Designing a nanobody against a Streptomyces peptidase inhibitor

The target is a peptidase inhibitor family I36 protein from Streptomyces: MSMSTVLRKAGALAVAITAAITLGTSQAQATTAAGTVHGCPSGAFCIYPENAEWNNDVPSHIYWEGMYNLVDQYGHHYLLNNQTDGWVVDICRKYNGVDCPWYMVQGASWSLDLTEINSVVLRPRW

The starting nanobody, numbered sequentially along its chain, is: QVKLQQSGGGLVQPGGSLRLSCAASESVSSNSLMGWYRQAPGNQRELVATISFNGYTYYADSVKGRFTISRDNAKNTVYLQMNNLEPGDTAVYYCNLELFSPEYGERDYWGQGTQVTVSS

The predicted pose of the binder on its target:
């Protein structure tokens, strides 16, 4: 009588799948808690390590509202715009949010070579 | 070249309902917005609703609570369910697909338009 008994006493259905425990599995995917996508919190823009795809759902960088100069970001990275309220991310070739020929809309993911990308701007779409 | 094929529309009495559909000719990337715009005679085209690839929706204030946008990514199709229609909803409705990529920057695609008429 090990894990199952303890979990029943705690009122959770968690077991050896401890990650699923905080979930209450299917419920944890509920809109608010399930706002996390590939380890990227709801409201954030995330960059993942070079050539690592989703990196087991662990972003290397998590950005919130604002402009950010990218440092030492070369080669192909996965990007995820998990922001809310329709916010976008400008993808800028120069530092300080300059020369941004396109942007990522909310919910978009992309594998992008960041070698020539030097800043990002998290902003409302308008 | 992506093509958008619209269907639905027509004449309806106030308080009635219509459903618009719009299918893209090929798969659409996650860095996309699909949506509906409308244009009444003498007015500029105005946004009605948009939906992101992951299902985030935006509605113009004039249609909130009456219109519902939805998206089926497997069918590359966006829908607009229009309930409790009013004469002010009379317009030509256009489906829109916005794509964004490092290769193209921004590209917009438009459906052919469909007439919605709400007459008393």
């Amino acid at each position: 009588m090990s894990m199952s008994t303890v979990l029943r006493k705690a009122g959770a259905l968690a077991v050896a799948i401890t990650a699923a425990i905080t979930l209450g599995t299917s419920q944890a995917q509920a809109t608010t808690a399930a706002g996390t996508v590939h380890g990227c919190p709801s409201g954030a823009f995330c960059i993942y390590p070079e050539n690592a795809e989703w990196n087991n759902d662990v972003p290397s960088h998590i950005y919130w509202e604002g402009m950010y100069n990218l440092v030492d970001q070369y080669g192909h990275h996965y990007l995820l715009n998990n922001q809310t309220d329709g916010w976008v991310v400008d993808i800028c070739r120069k530092y300080n949010g300059v020369d941004c020929p396109w942007y990522m809309v909310q919910g978009a993911s992309w594998s992008l070579d960041l070698t020539e990308i030097n800043s990002v701007v998290l902003r409302p779409r308008w | 070249q992506v093509k958008l094929q619209q269907s639905g529309g027509g004449l309806v009495q106030p308080g009635g309902s219509l459903r618009l559909s719009c299918a893209a000719s090929e798969s659409v990337s996650s860095n996309s917005l699909m949506g509906w715009y409308r244009q009444a005679p003498g007015n500029q085209r105005e946004l009605v609703a948009t939906i992101s690839f992951n299902g985030y929706t935006y509605y113009a204030d004039s249609v909130k609570g009456r219109f519902t946008i939805s998206r089926d990514n497997a069918k590359n199709t966006v829908y607009l369910q229009m309930n409790n229609l009013e004469p002010g909803d009379t317009a030509v409705y256009y489906c829109n697909l916005e794509l964004f990529s490092p290769e193209y920057g921004e590209r917009d695609y438009w459906g052919q338009g469909t007439q919605v008429t709400v007459s008393s």

Every structure and every verdict on binding here comes from computation, not measurement.

Q: Round 1 makes S29G/S30L in the binder's CDR1 loop. Ser29 only grazes the target's Trp110, while Ser30 hydrogen bonds to the backbone and side chain of the target's Ser109. What happens?

A: The pair is expected to hurt, and the starting design stays. The variant has no reliable predicted pose, so its contacts are unknown. Leucine cannot replace serine's side-chain hydrogen bonds and glycine may loosen the loop, so either could be responsible.

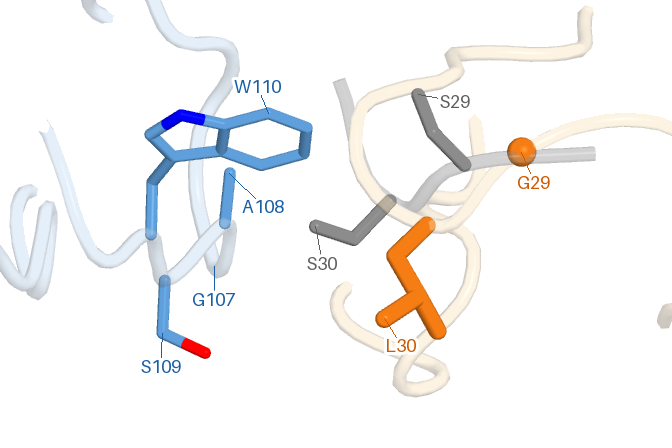
S29G/S30L near target residues Gly107 to Trp110, with old side chains in gray, new ones in orange and the target in blue. In every panel, a dashed line is a polar contact in that particular model; the discussion ignores those that don't recur across predictions.

Q: Round 2 tries N31W/P102Y. The binder's Asn31, in CDR1, hydrogen bonds to the target backbone at Tyr103 and Val105 and lies against Met104, Ala108 and Trp110. Pro102, in CDR3, rests on the target's Trp102, Trp110 and Leu112. How do aromatic rings fare here?

A: The predicted effect is strongly negative. No dependable binding position emerges. Both original residues are compact and closely surrounded, so large rings may not fit, though their effects cannot be separated.

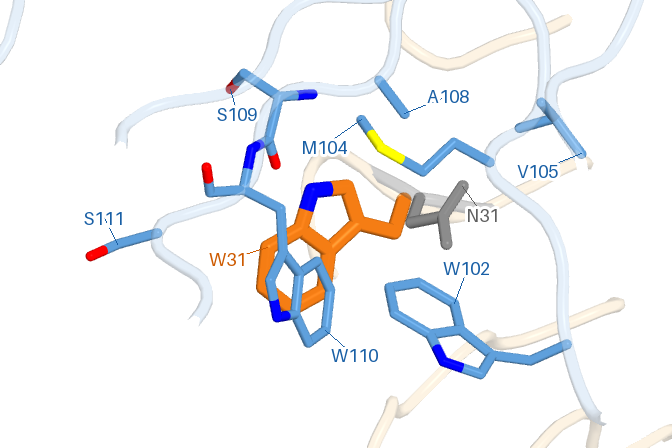
N31W laid onto the earlier pose, near target residues including Met104, Val105 and Trp110.

Q: What about S32G/P102L in round 3? Ser32, in CDR1, just brushes the target's Val105, and the binder's Pro102 sits on the target's hydrophobic patch of Trp102, Trp110 and Leu112.

A: These mutations are expected to hurt, and the complex is left uncertain. Leucine is hydrophobic too, but it lacks the ring that restrains proline's backbone. Both changes may make their loops too flexible.

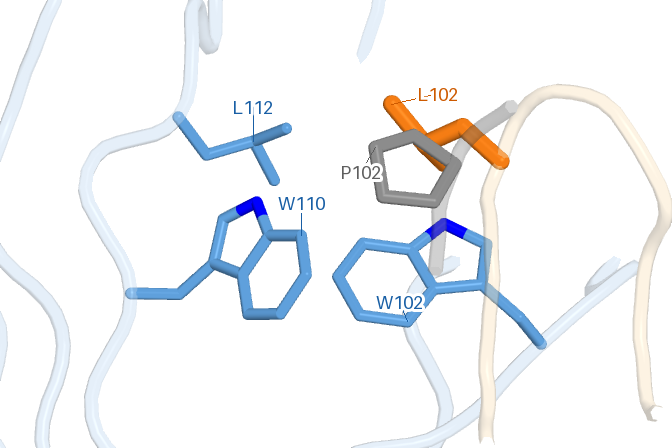
P102L overlaid on the earlier pose, beside the target's Trp102, Trp110 and Leu112.

Q: Round 4 makes S32I alone. What does isoleucine do where the binder's serine skims the target's Val105?

A: Its predicted effect is negative. The binder cannot be placed with confidence, so there is no evidence of a new hydrophobic contact. Isoleucine branches right next to the backbone, which may disturb the shape of CDR1.

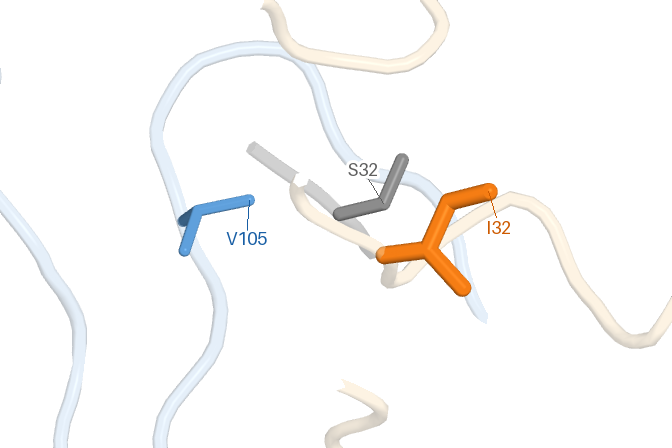
S32I beside the target's Val105.

Q: Round 5 brings S30F/S101T. The binder's Ser30 hydrogen bonds to the target's Ser109, and Ser101, in CDR3, leans on the target's Trp110. How does the design respond?

A: The combination is expected to hurt badly, and it yields no trustworthy pose. Phenylalanine replaces a hydrogen-bonding hydroxyl with a bulky ring, a plausible cost, but threonine's extra methyl group could also crowd the tryptophan.

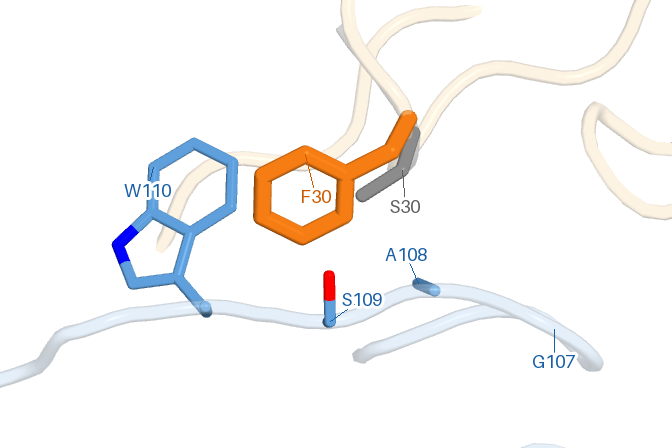
S30F laid onto the earlier pose, near target residues Gly107 to Trp110.

Q: In round 6, S30P/N31W changes neighbours in CDR1. Ser30 bonds to the target's Ser109, and Asn31 to the target backbone at Tyr103 and Val105. What follows?

A: A large negative effect is predicted, with the binding geometry unresolved. Proline restricts the backbone and tryptophan is far bigger than asparagine, so together they probably disrupt this loop's hydrogen bonding.

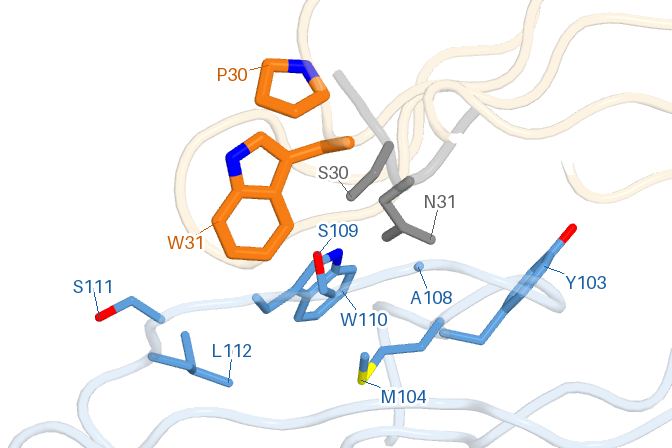
S30P/N31W with target residues including Tyr103, Met104, Ser109 and Trp110.

Q: Round 7 tests P102M by itself. How does methionine compare with the binder's proline against the target's Trp102, Trp110 and Leu112?

A: Methionine is expected to hurt. Its contacts cannot be read reliably, but this time the loss belongs to position 102 alone. Hydrophobicity seems insufficient here, and proline's compact shape or stiffness probably matters.

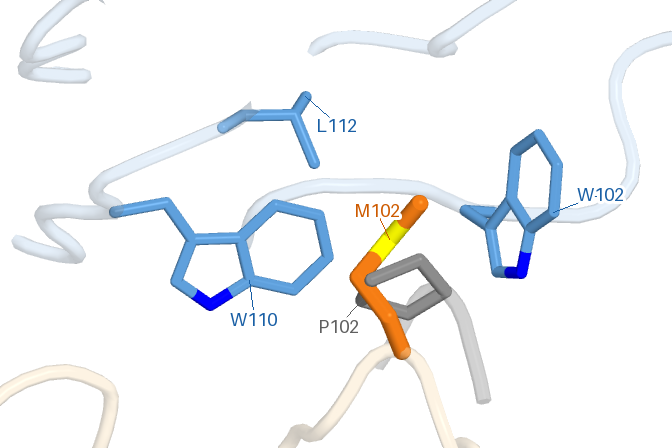
P102M beside the target's Trp102, Trp110 and Leu112.

Q: Round 8 puts S32V at the CDR1 serine that lightly touches the target's Val105. What does valine do?

A: The predicted effect is negative, again without a clear pose. Valine is smaller than isoleucine but also branches at the beta carbon, which fits the idea that this shape suits the loop poorly.

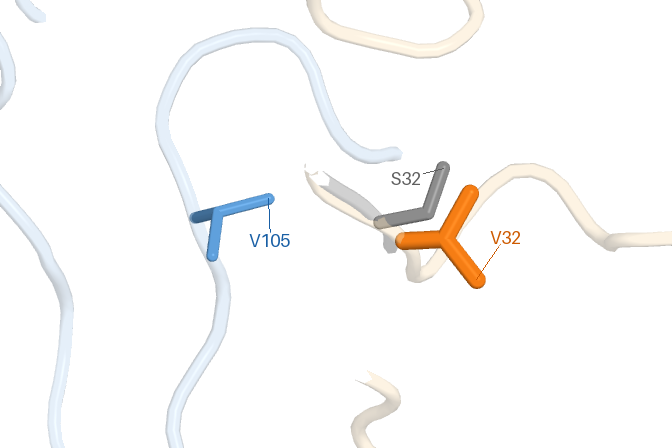
S32V next to the target's Val105.

Q: Round 9 combines Y56F/F100L. Tyr56, in CDR2, lies against the target's Asp85, Gly86 and Gln106, and Phe100, in CDR3, against its Tyr103 and Val105. What is the result?

A: Together they are expected to hurt, and the binder's placement becomes doubtful. Leucine may cover the target's tyrosine and valine less well than a flat ring does, though the hydroxyl lost at position 56 could also contribute.

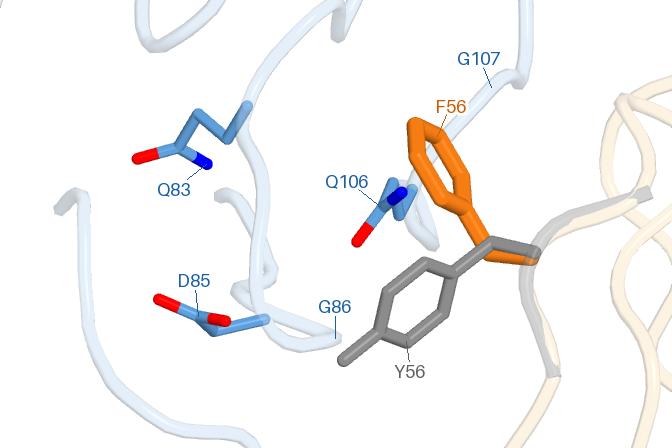
Y56F overlaid on the earlier pose, near target residues including Asp85, Gly86 and Gln106.

Q: Round 10 makes L99S in CDR3, where Leu99 has no consistent contact with the target. Does it matter?

A: Yes, the predicted effect is negative. No firm pose results, and target contacts do not explain the loss. The leucine may support the loop from within the nanobody.

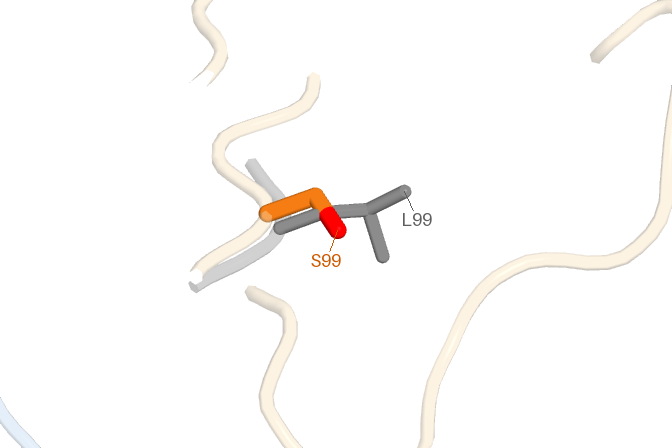
L99S, with no target residue close enough to draw.

Q: Round 11 tries E98D/S101M in CDR3. Glu98 forms a salt bridge with the target's Arg125, and Ser101 touches the target's Trp110. How does this pair do?

A: It is expected to hurt, so the starting sequence remains the best design so far. The modelled complex is too uncertain to interpret. Aspartate keeps the charge with less reach, and methionine needs more room than serine, so either might fit poorly.

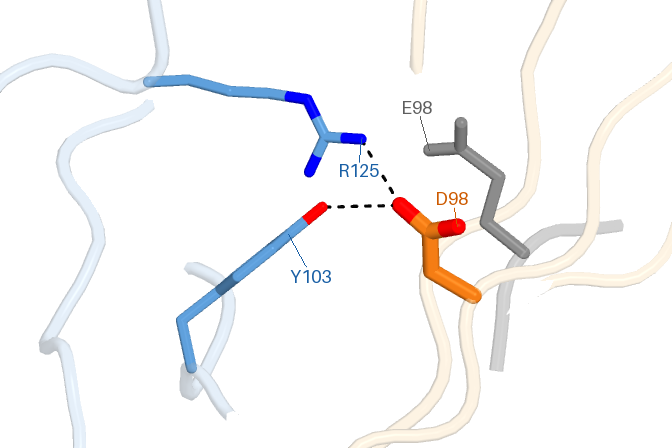
E98D with the target's Tyr103 and Arg125.

Q: Round 12 makes L33Y in CDR1, where Leu33 sits against the target's Val105 and Arg125. What does tyrosine change?

A: It is expected to help greatly, and L33Y is carried forward. Tyr33 keeps leucine's partners, reaches the target's Tyr103 and hydrogen bonds to Arg125. The pose shifts as well. The binder's Thr50 now hydrogen bonds to that arginine, its Tyr58 meets the target's Trp126, and its Phe100 meets the target's Trp102, while its Glu98 loses the salt bridge. Tyrosine probably suits this spot because it offers a ring to the hydrophobic surface and a hydroxyl to the arginine.

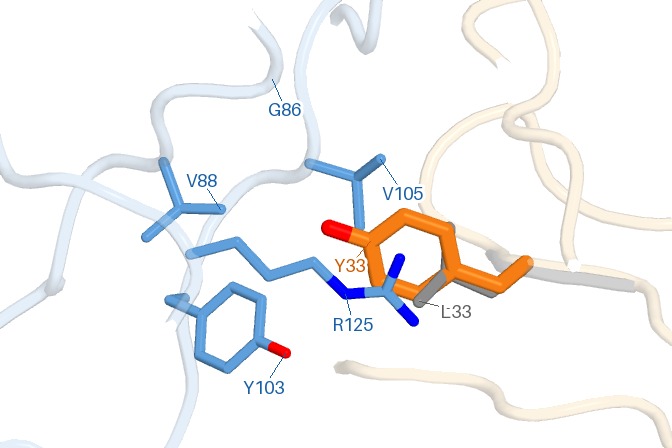
L33Y, with the old binder laid onto the new pose, near target residues including Tyr103, Val105 and Arg125.

Q: Round 13 adds S30N. In the best design so far, the binder's Ser30 hydrogen bonds to the backbone of the target's Ser109. How does asparagine compare?

A: The predicted effect is positive, and S30N joins L33Y. Asn30 bonds to the side chain of Ser109 instead. Its longer polar group may reach that serine at a better angle, preserving chemistry that leucine, phenylalanine and proline all lack.

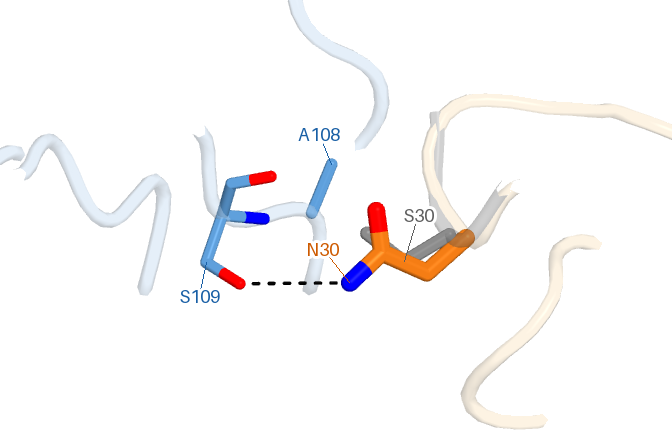
S30N beside the target's Ala108 and Ser109.

Q: Round 14 makes Y33L with Asn30 in place. The binder's Tyr33 touches the target's Tyr103, Val105 and Arg125 and hydrogen bonds to the arginine. What does leucine do now?

A: The reversal is expected to hurt a great deal, so Tyr33 stays. Leu33 still touches Val105 and Arg125 but gives up Tyr103 and the hydrogen bond, and the binder's Thr50 loses its hold on Arg125. The binder's Glu98 regains its salt bridge and its Tyr56 bonds to the target backbone at Gly86, but these apparently cannot compensate.

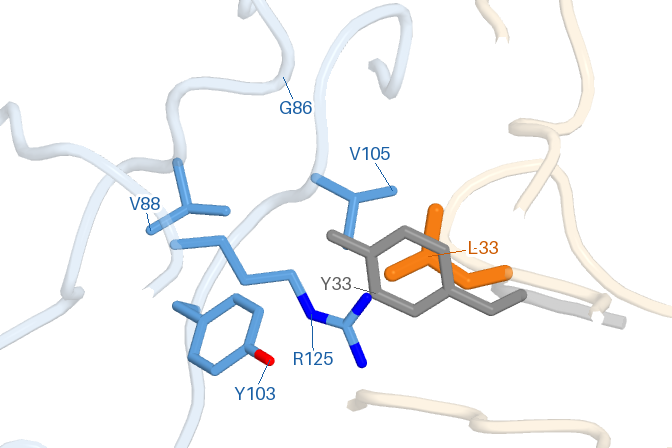
Y33L among target residues including Tyr103, Val105 and Arg125.

Q: Round 15 pairs S32Y/Y56F. The binder's Ser32 has only a glancing contact with the target's Val105, and Tyr56 rests on the target's Asp85, Gly86 and Gln106. Which way does it go?

A: The predicted effect is about neutral, and neither mutation is kept. Tyr32 still only grazes Val105, while Phe56 retains Asp85 and Gly86 but loses Gln106. The binder's Phe53 gains contact with the target's Val105, Gly107 and Ala108, and the binder's Asn31 leaves Ala108. Gains and losses may cancel. In this setting position 32 accepts a large ring, so size alone is unlikely to explain the isoleucine and valine results.

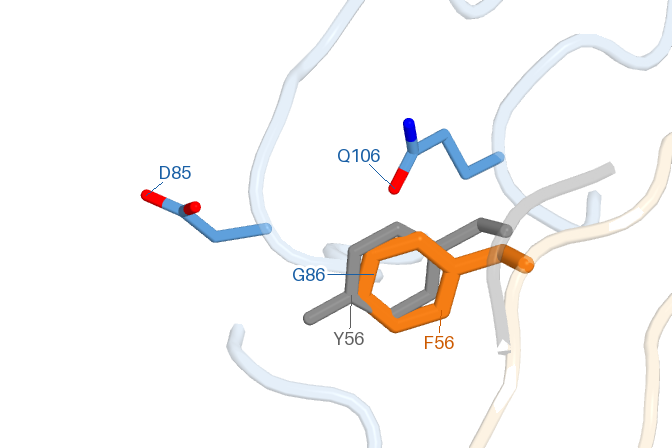
Y56F with the target's Asp85, Gly86 and Gln106.

Q: Round 16 introduces G105N in CDR3. The binder's Gly105 brushes the target's Pro101 and Trp102. What comes of giving it a side chain?

A: A strongly negative effect is predicted, and glycine stays. Asn105 finds no lasting partner on the target, and the binder's Phe100 loses contact with Trp102. Glycine allows unusual backbone angles, so replacing it may reshape CDR3.

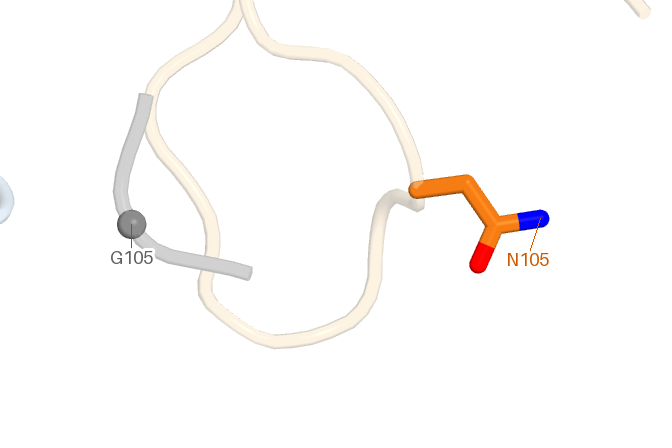
G105N, with the old binder laid onto the new pose and no target residue near enough to draw.

Q: Round 17 makes S52T/E106R. Ser52, in CDR2, just reaches the target's Val105 and Gln106, and Glu106, in CDR3, skims the target's Pro101. What do these mutations do?

A: They are expected to help, and both are kept. Thr52 settles against Val105, Arg106 has no persistent target contact, and the binder's Asn30 adds a hydrogen bond to the backbone of the target's Ser109. Threonine's methyl group meeting valine is a plausible reason, but the charge reversal could act indirectly, and neither mutation is tested alone.

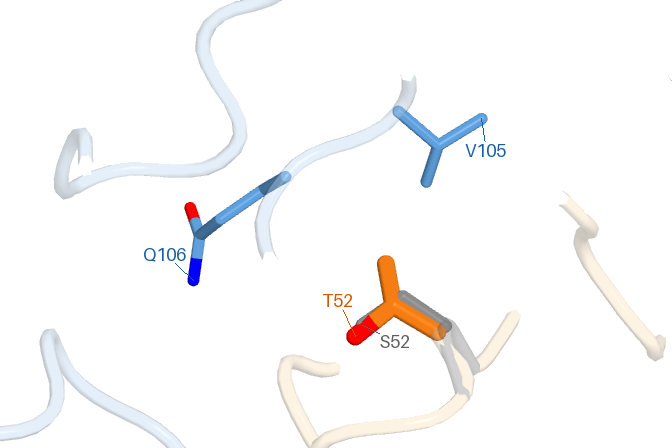
S52T, with the old binder laid onto the new pose, beside the target's Val105 and Gln106.

Q: Round 18 tries Y33N. The binder's Tyr33 spans the target's Tyr103, Val105 and Arg125, with a hydrogen bond to the arginine. How does asparagine fare?

A: It is expected to hurt severely, and Tyr33 is retained. No convincing pose is found. Asparagine can form hydrogen bonds, but it probably lacks both the reach and the broad surface that tyrosine supplies.

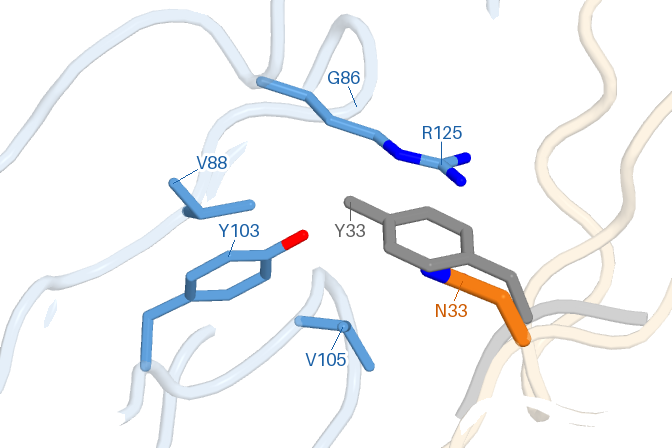
Y33N near target residues including Tyr103, Val105 and Arg125.

The best design overall carries S30N/L33Y/S52T/E106R, has a confidently modelled interface and is predicted to bind far better than the start: QVKLQQSGGGLVQPGGSLRLSCAASESVSNNSYMGWYRQAPGNQRELVATITFNGYTYYADSVKGRFTISRDNAKNTVYLQMNNLEPGDTAVYYCNLELFSPEYGRRDYWGQGTQVTVSS

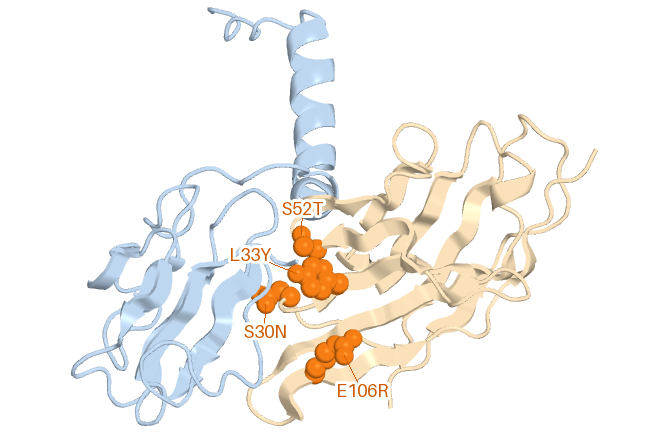
The whole final complex, with the target in pale blue, the binder in pale orange and the side chains that differ from the start as orange spheres.

The predictions favor a binder that covers the target's hydrophobic surface around Tyr103, Val105 and Trp110 while hydrogen bonding to its Ser109 and Arg125. The clearest preference is for tyrosine at binder position 33, where neither leucine nor asparagine substitutes. Together with the binder's Thr50, it engages Arg125 in an arrangement favored over the one with the Glu98 salt bridge. Elsewhere in CDR1, the predictions favor modest polar side chains: Asn30 for the target's Ser109, and Asn31 for the target backbone at Tyr103 and Val105.

In CDR3, the favored design keeps aromatic Phe100 against the target's Trp102, Tyr103 and Val105, small Ser101 against its Trp110, and rigid Pro102 against its Trp102, Trp110 and Leu112. In CDR2, Thr52, favored jointly with the binder's Arg106, meets the target's Val105, Asn54 meets its Gly107, and Tyr56 covers its Thr31, Asp85, Gly86 and Gln106. The binder's Tyr58 and framework Leu47 rest on the target's Trp126, though neither is varied here.

The predictions argue against beta-branched residues at binder position 32, against replacing Pro102 and, on the evidence of paired mutations only, against large hydrophobic groups at positions 30 and 31. They also favor keeping the binder's Leu99 and Gly105, which have little or no contact with the target but may hold CDR3 in shape.